The target is a ferric uptake regulator family protein from Streptomyces, possibly just one domain of it. Its site is a largely helical surface, rich in arginine, with neighbouring strands and loops contributing as well.

Target sequence: MITPPRWGCAEWRRENLLAAISEQGGEWTVGRVKQIYRRWLRRHIYRHTIRLDLARLHRDGHLDRHGDGTPRRFYTLRQEGATS

Starting design, a minibinder of 94 residues: MSEKEELEELIELLEKFAEATDKKDLKAFKKLKKLVKKGGPDPDDILEALSDLKEAMLDAVEDGNPTRPVIEVLKIINAFFKWLDEMDDDDDDD

Predicted starting complex, target first:
Amino acid sequence: MITPPRWGCAEWRRENLLAAISEQGGEWTVGRVKQIYRRWLRRHIYRHTIRLDLARLHRDGHLDRHGDGTPRRFYTLRQEGATS
Amino acid sequence: MSEKEELEELIELLEKFAEATDKKDLKAFKKLKKLVKKGGPDPDDILEALSDLKEAMLDAVEDGNPTRPVIEVLKIINAFFKWLDEMDDDDDDD
Repeated sequence: MITPPRWGCAEWRRENLLAAISEQGGEWTVGRVKQIYRRWLRRHIYRHTIRLDLARLHRDGHLDRHGDGTPRRFYTLRQEGATS
Repeated sequence: MSEKEELEELIELLEKFAEATDKKDLKAFKKLKKLVKKGGPDPDDILEALSDLKEAMLDAVEDGNPTRPVIEVLKIINAFFKWLDEMDDDDDDD
């Protein structure tokens, strides 16, 4: 990647998303993230990009994924101290 | 046409790539094949597998493998990303 690291960088974008989720809590859908990204980035962000950002945060252990088998997929902040 | 049929066509193209580049053991490719064979795979699992495959294909180009077959696969993957965006949405209208 040859663009400067800024809000457009995928790593920076996901770090700021996680910070917002940690601060606000609640249920996070693609639509909710889209609203935040539009304010931060001031441009259109594809929905698949948002889905991948959430999926990466889930894979990295930061979020819990919900809504499997339903029309409404959402994520919540994974609480430290929970045991499997 | 279903998502499954389009993904099966992608898998056929990827098998040709794997034979041409000796990349039969690509983890991302195996993951996608398993999901497509599974009845009713979750769309976000498919999307994540496609993203992992894209990264693996780009790594293969950096390792010196042929670029043209990789570009054709990447075009298909990106078309799937756009198609999934169009299928999914209530929120695109501002």

The binder faces the site mainly with helices 3 and 4 and an acidic tail. Each trial alters the working design, meaning the best one so far. All structures and binding outcomes here come from prediction, not measurement.

In trial 1, predicted binding deteriorates after E55Y. The binder's Glu55, in helix 3, forms a salt bridge with target Arg56, whereas the tyrosine variant cannot be placed reliably on the target. Loss of the charge pair is a plausible cause, and Glu55 stays.

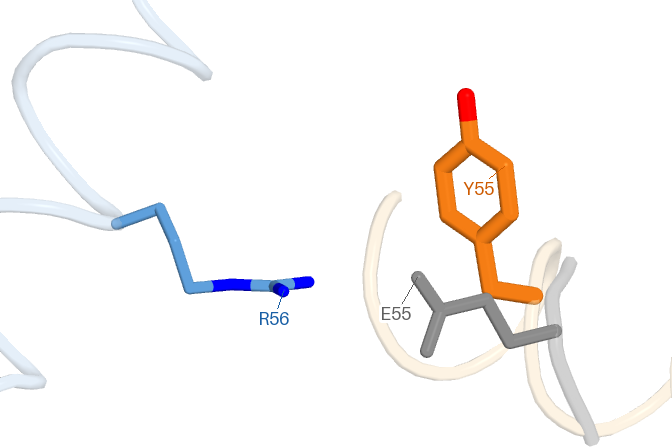
E55Y laid onto the earlier pose near target Arg56, with the old side chain gray, the new one orange and the target's residues blue. In every panel, a dashed line is a polar contact in that particular model; the discussion ignores those that don't recur across predictions.

In trial 2, T21V is modelled as binding-neutral. Neither threonine nor valine at this binder loop position keeps in contact with the target. Contacts appear elsewhere, including a salt bridge from binder Asp52 to target Arg56, but the substitution is not kept.

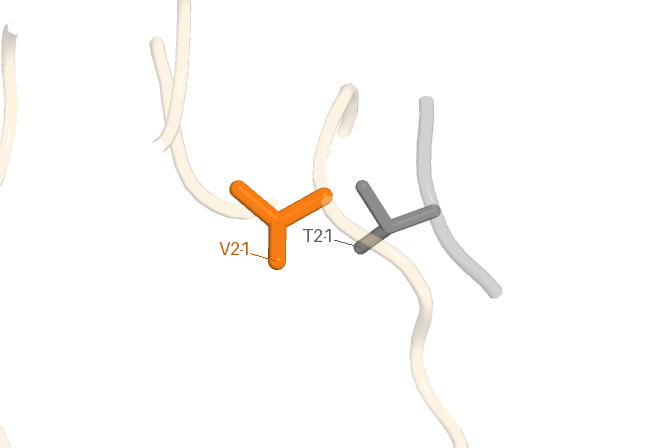
T21V, with no target residue near enough to draw.

Trial 3, E48R, is a predicted regression from the working design. Binder Glu48, in helix 3, lies against target Arg59 and pairs with its charge. Arginine leaves the binder without a dependable pose, probably because it brings positive charge to an already positive patch.

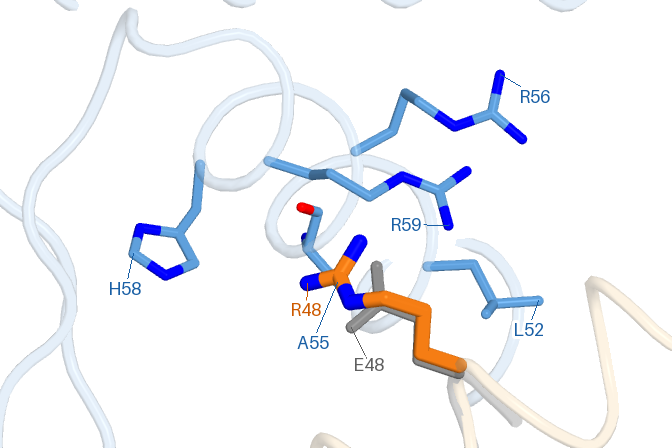
E48R laid onto the earlier pose, with target Leu52, Ala55, Arg56, His58 and Arg59.

In trial 4, computed binding improves after E48L. Leucine gives up the salt bridge but rests against target Ala55, Arg56 and Arg59. An arginine has a hydrocarbon stem below its charged tip, so this patch may reward nonpolar packing more than charge pairing. Salt bridges also rearrange elsewhere, with binder Asp42, for example, now reaching target Arg65. E48L enters the working design.

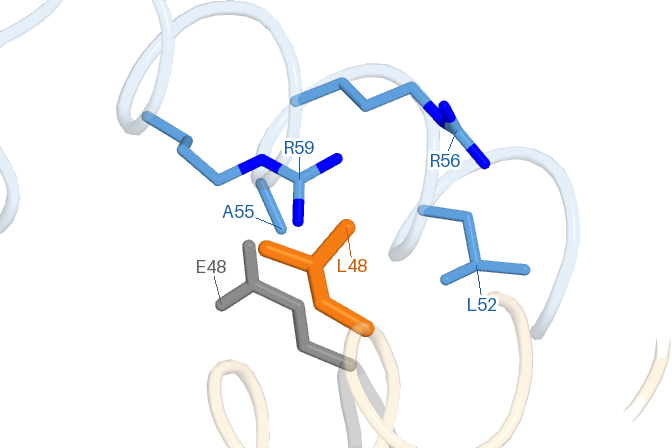
E48L among target Leu52, Ala55, Arg56 and Arg59.

In trial 5, S51G is predicted to be binding-neutral. Binder Ser51, in helix 3, touches target Leu52 and hydrogen-bonds to target Arg56, while glycine only grazes them. The hydrogen bond appears dispensable, but the working design is unchanged.

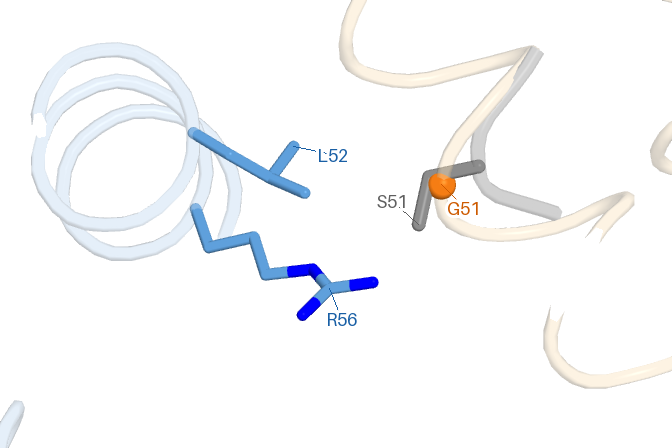
S51G beside target Leu52 and Arg56.

Trial 6, D42W, is a large computed regression. Binder Asp42, in the loop before helix 3, forms salt bridges with target Arg65 and Arg73, although it sits near the like charge of target Asp68. With tryptophan, no trustworthy complex emerges. Those attractions seem to outweigh the repulsion, and the ring's bulk may add to the cost.

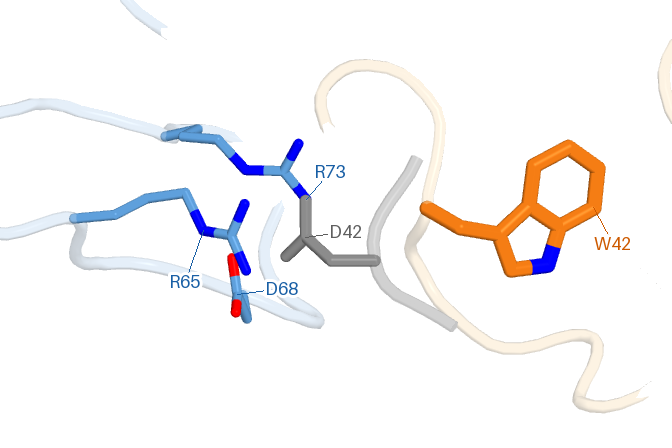
D42W with target Arg65, Asp68 and Arg73.

In trial 7, predicted binding remains comparable after D44E. Either acid at this position in binder helix 3 pairs with target Arg51 and Arg73, though glutamate lacks the aspartate's hydrogen bond to target Tyr75. Charge seems to matter more than length here. Asp44 is retained.

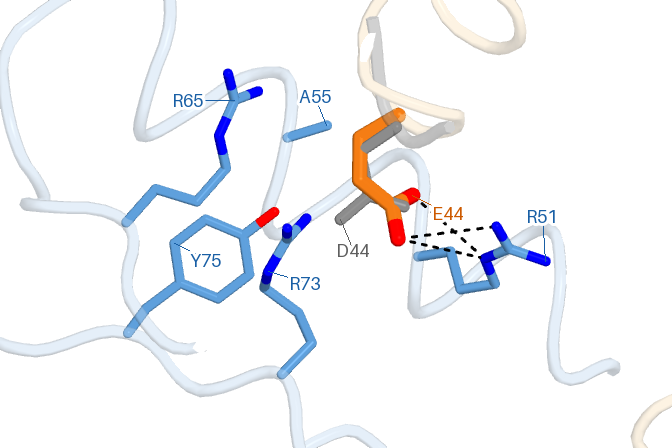
D44E with target Arg51, Arg65, Arg73 and Tyr75.

In trial 8, L48Y, L84F, D85Q and D92I together are a large predicted loss for binding. Beforehand, binder Leu48 covers the patch around target Ala55, and binder Asp85, in helix 4, hydrogen-bonds to the backbone and side chain of target His48. Binder Leu84 (helix 4) and Asp92 (tail) merely brush the target. The variant has no reliable placement, and the blame cannot be assigned to any one substitution.

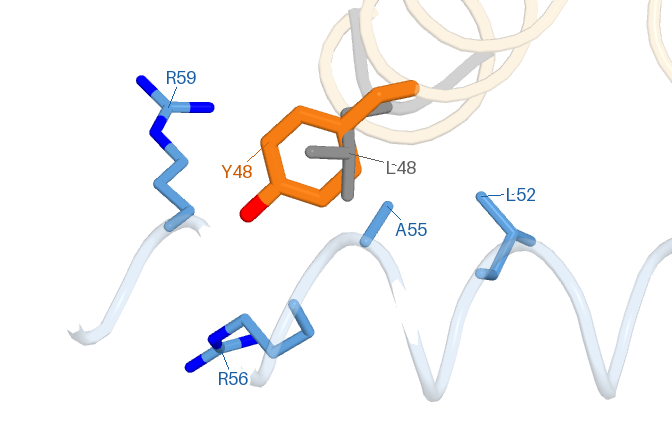
L48Y with target Leu52, Ala55, Arg56 and Arg59.

Trial 9, A18L, is a modelled improvement on the working design. Neither residue at this position in binder helix 1 makes lasting contact with the target, and a salt bridge from binder Glu3 to target Arg51 disappears, so the contacts do not explain the gain. A18L is carried forward.

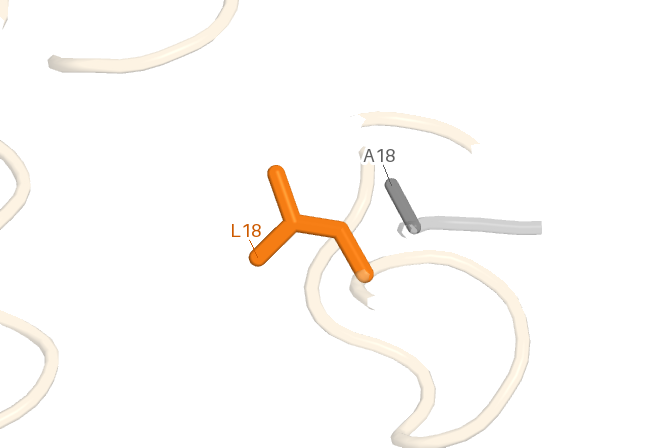
A18L, with no target residue close enough to show.

In trial 10, predicted binding deteriorates sharply after L48F. Phenylalanine keeps the leucine's partners and also reaches target Leu52. However, binder Asp42 loses its salt bridge to target Arg73, as does binder Asp45 to target Arg65. The larger ring may fit only at the expense of neighbouring charge pairs.

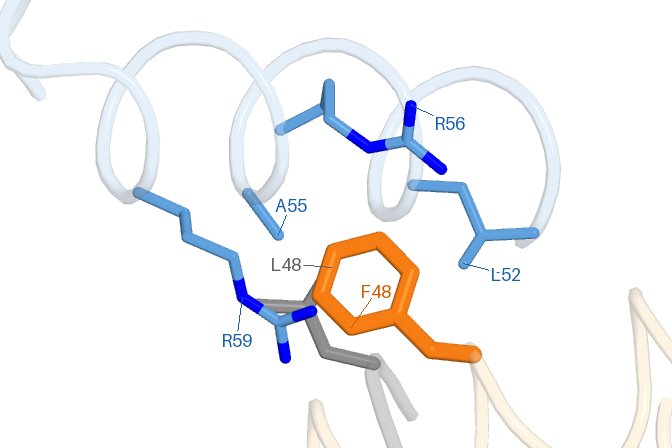
L48F among target Leu52, Ala55, Arg56 and Arg59.

In trial 11, the combination of D42E, D45Q, E55Q and D88F is a large computed loss. Each original binder acid forms salt bridges with target arginine side chains. Afterwards, binder Glu42 is left only with the like charge of target Asp68, and both helix 3 glutamines fall out of steady contact. Binder Phe88, in helix 4, leans on target Arg51 with no charge to offer, and the pose shifts. Lost charge pairing is the likely cause, though the individual effects cannot be separated.

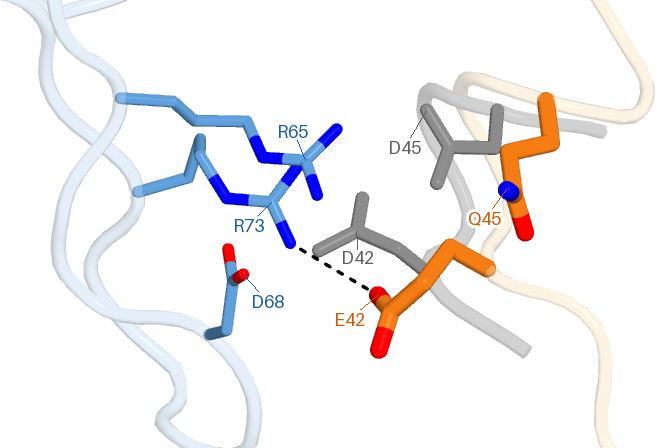
D42E and D45Q with target Arg65, Asp68 and Arg73.

Trial 12, combining L47M, L48Y, D92Q and D93E, is a large predicted regression. In binder helix 3, Met47 adds target His48 to the leucine's contacts with target Arg51 and Leu52, while binder Tyr48 hydrogen-bonds to target Arg59 but leaves target Arg56. The substituted tail residues let go of target Lys34 and Arg38, and the binder settles differently. Either region could be responsible.

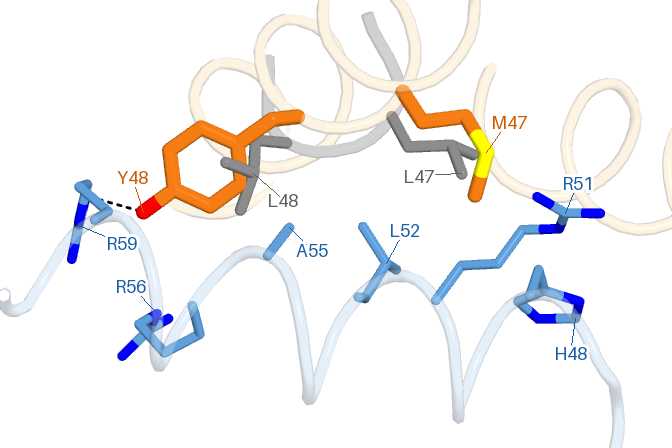
L48Y and L47M with target His48, Arg51, Leu52, Ala55, Arg56 and Arg59.

In trial 13, modelled binding deteriorates greatly after K31Y, L48K, E55S and D85N. Replacing binder Lys31, in helix 2, removes a like charge near target Arg59. Yet the set also puts a positive charge in place of binder Leu48 and neutralizes the acids facing target Arg56 and His48. No convincing pose results, perhaps because the binder as a whole now complements the basic site less well.

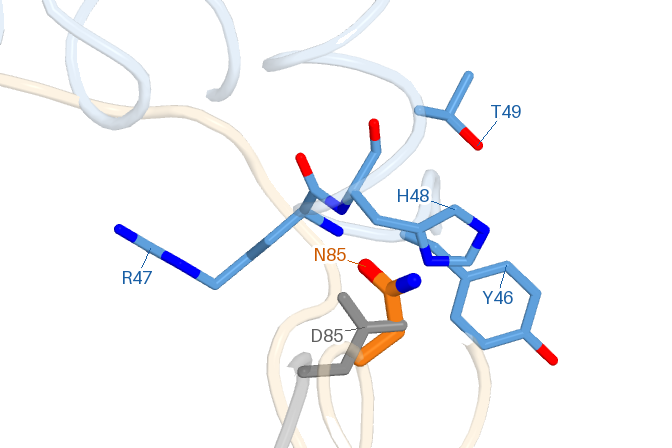
D85N laid onto the earlier pose, with target Tyr46, Arg47, His48 and Thr49.

In trial 14, F81E is a predicted gain for binding. Both side chains at this position in binder helix 4 rest against target His48. Nearby packing adjusts, with binder Leu47 meeting target His48 and binder Lys82 meeting target Tyr46, while binder Asp42 loses its salt bridge to target Arg65. An acid may suit the positive surroundings better, though it forms no salt bridge itself. F81E joins the working design.

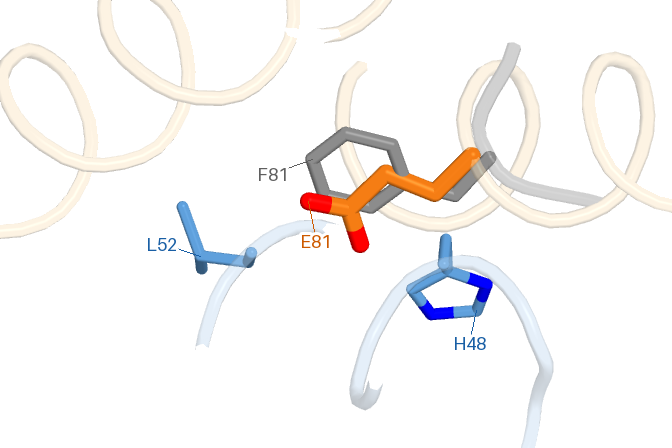
F81E beside target His48 and Leu52.

Trial 15, D42W on the updated working design, is a large modelled regression. This time the tryptophan can be placed, lying against target Asp68 and Arg73, but the aspartate's salt bridge to that arginine is gone. Packing apparently cannot stand in for the small acid.

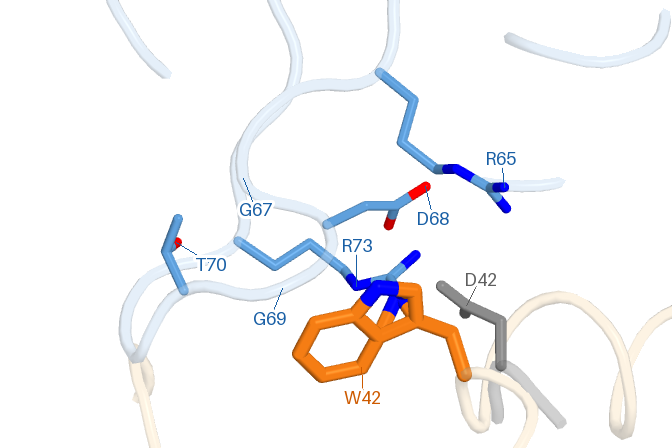
D42W with target Arg65, Asp68, Thr70 and Arg73.

In trial 16, expected binding deteriorates steeply after L48H. Binder Leu48 now contacts target Leu52, Ala55, Arg56 and Arg59, whereas the histidine variant finds no well-defined position. A polar ring seems a poor replacement for an aliphatic side chain on this patch.

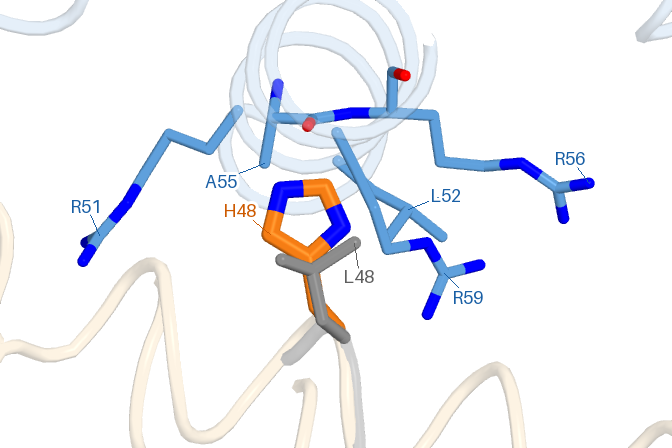
L48H laid onto the earlier pose, with target Arg51, Leu52, Ala55, Arg56 and Arg59.

In trial 17, L47V, S51G, K75R and A79I together are a computed gain. Binder Val47 keeps the leucine's contacts with target His48 and Arg51 and adds target Leu52, while binder Gly51 gives up the hydrogen bond to target Arg56. Positions 75 and 79, in binder helix 4, have no steady target contact before or after. Binder Asp42 regains its salt bridge to target Arg65, and binder Asp44 now packs against target Arg51 and Arg73. Smaller side chains may let helix 3 seat better, but S51G alone is neutral in trial 5 and no single substitution can be credited. All four are kept.

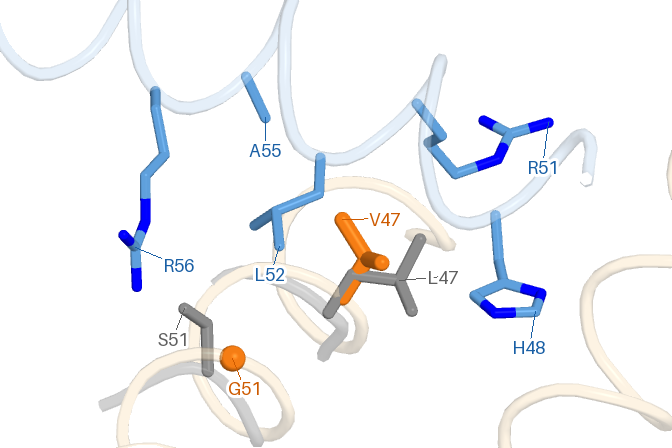
L47V and S51G with target His48, Arg51, Leu52, Ala55 and Arg56.

Trial 18, W83I, is a predicted regression from the working design. Neither residue at this position in binder helix 4 steadily touches the target. Binder Glu81 gains a hydrogen bond to target His48, but binder Val47 parts from that histidine and binder Asp89 loses its salt bridge to target Arg47. The effect is presumably indirect, perhaps through the binder's own packing.

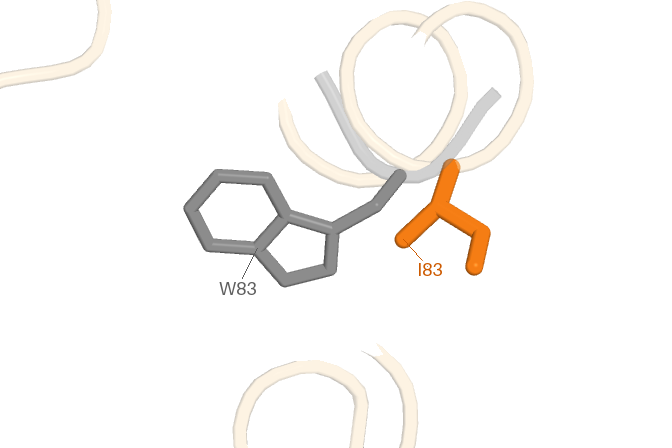
W83I, with no target residue within drawing range.

In trial 19, predicted binding deteriorates severely after D52W, D85T, D92H and D94Q. Binder Asp52, in helix 3, pairs with target Arg56 and Arg59, and binder Asp85 hydrogen-bonds to target His48, while the tail's Asp92 and Asp94 only skim the surface. The variant cannot be positioned with confidence. The helical positions have more to lose, but none is tested alone.

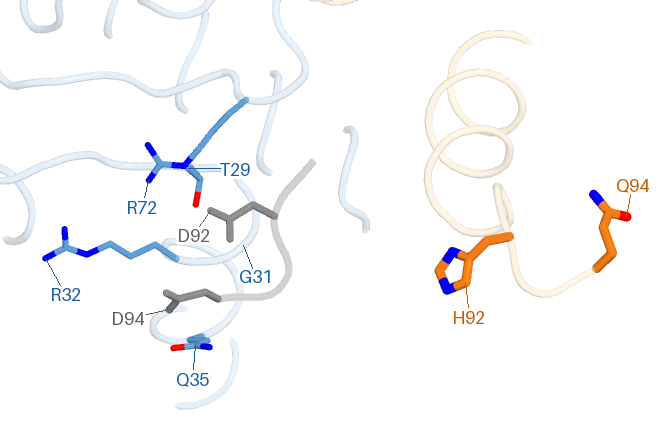
D92H and D94Q laid onto the earlier pose, with target Thr29, Gly31, Arg32, Gln35 and Arg72.

The best design overall is that of trial 17, carrying A18L, L47V, E48L, S51G, K75R, A79I and F81E. It is predicted to bind far better than the starting design, and its interface is modelled with confidence.

Final sequence: MSEKEELEELIELLEKFLEATDKKDLKAFKKLKKLVKKGGPDPDDIVLALGDLKEAMLDAVEDGNPTRPVIEVLRIINIFEKWLDEMDDDDDDD

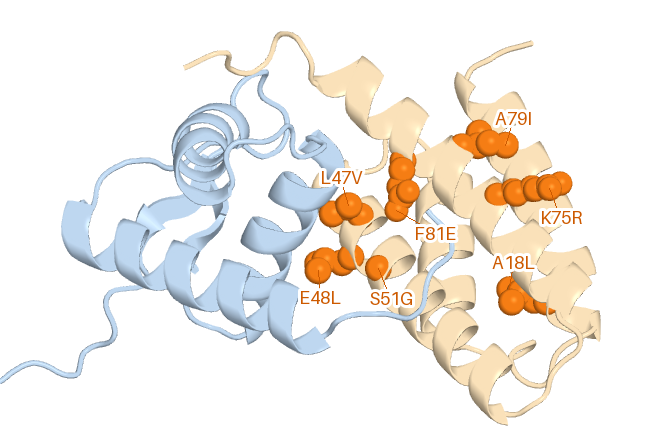
The whole final complex, with the target pale blue, the binder pale orange and the side chains that differ from the start as orange spheres.

The predictions favor a binder that meets this target's arginines with acids arranged around a compact aliphatic patch. Binder Asp42, Asp44 and Asp45 engage the cluster of target Arg51, Arg65 and Arg73, with glutamate also tolerated at position 44. Binder Asp52 and Glu55 pair with target Arg56, the former also with target Arg59. Between these groups, binder position 48 does best with leucine among the residues tried, alongside valine at 47 and serine or glycine at 51. From helix 4, binder Glu81, Leu84 and the hydrogen-bonding Asp85 surround target His48, and the tail's Asp89 pairs with target Arg47. Away from the interface, the predictions prefer leucine at binder position 18 and tryptophan at 83.

They disfavor aromatic or positive side chains at binder position 48, tryptophan at 42 and tyrosine at 55, as well as sets of substitutions that strip several acids from the binding face.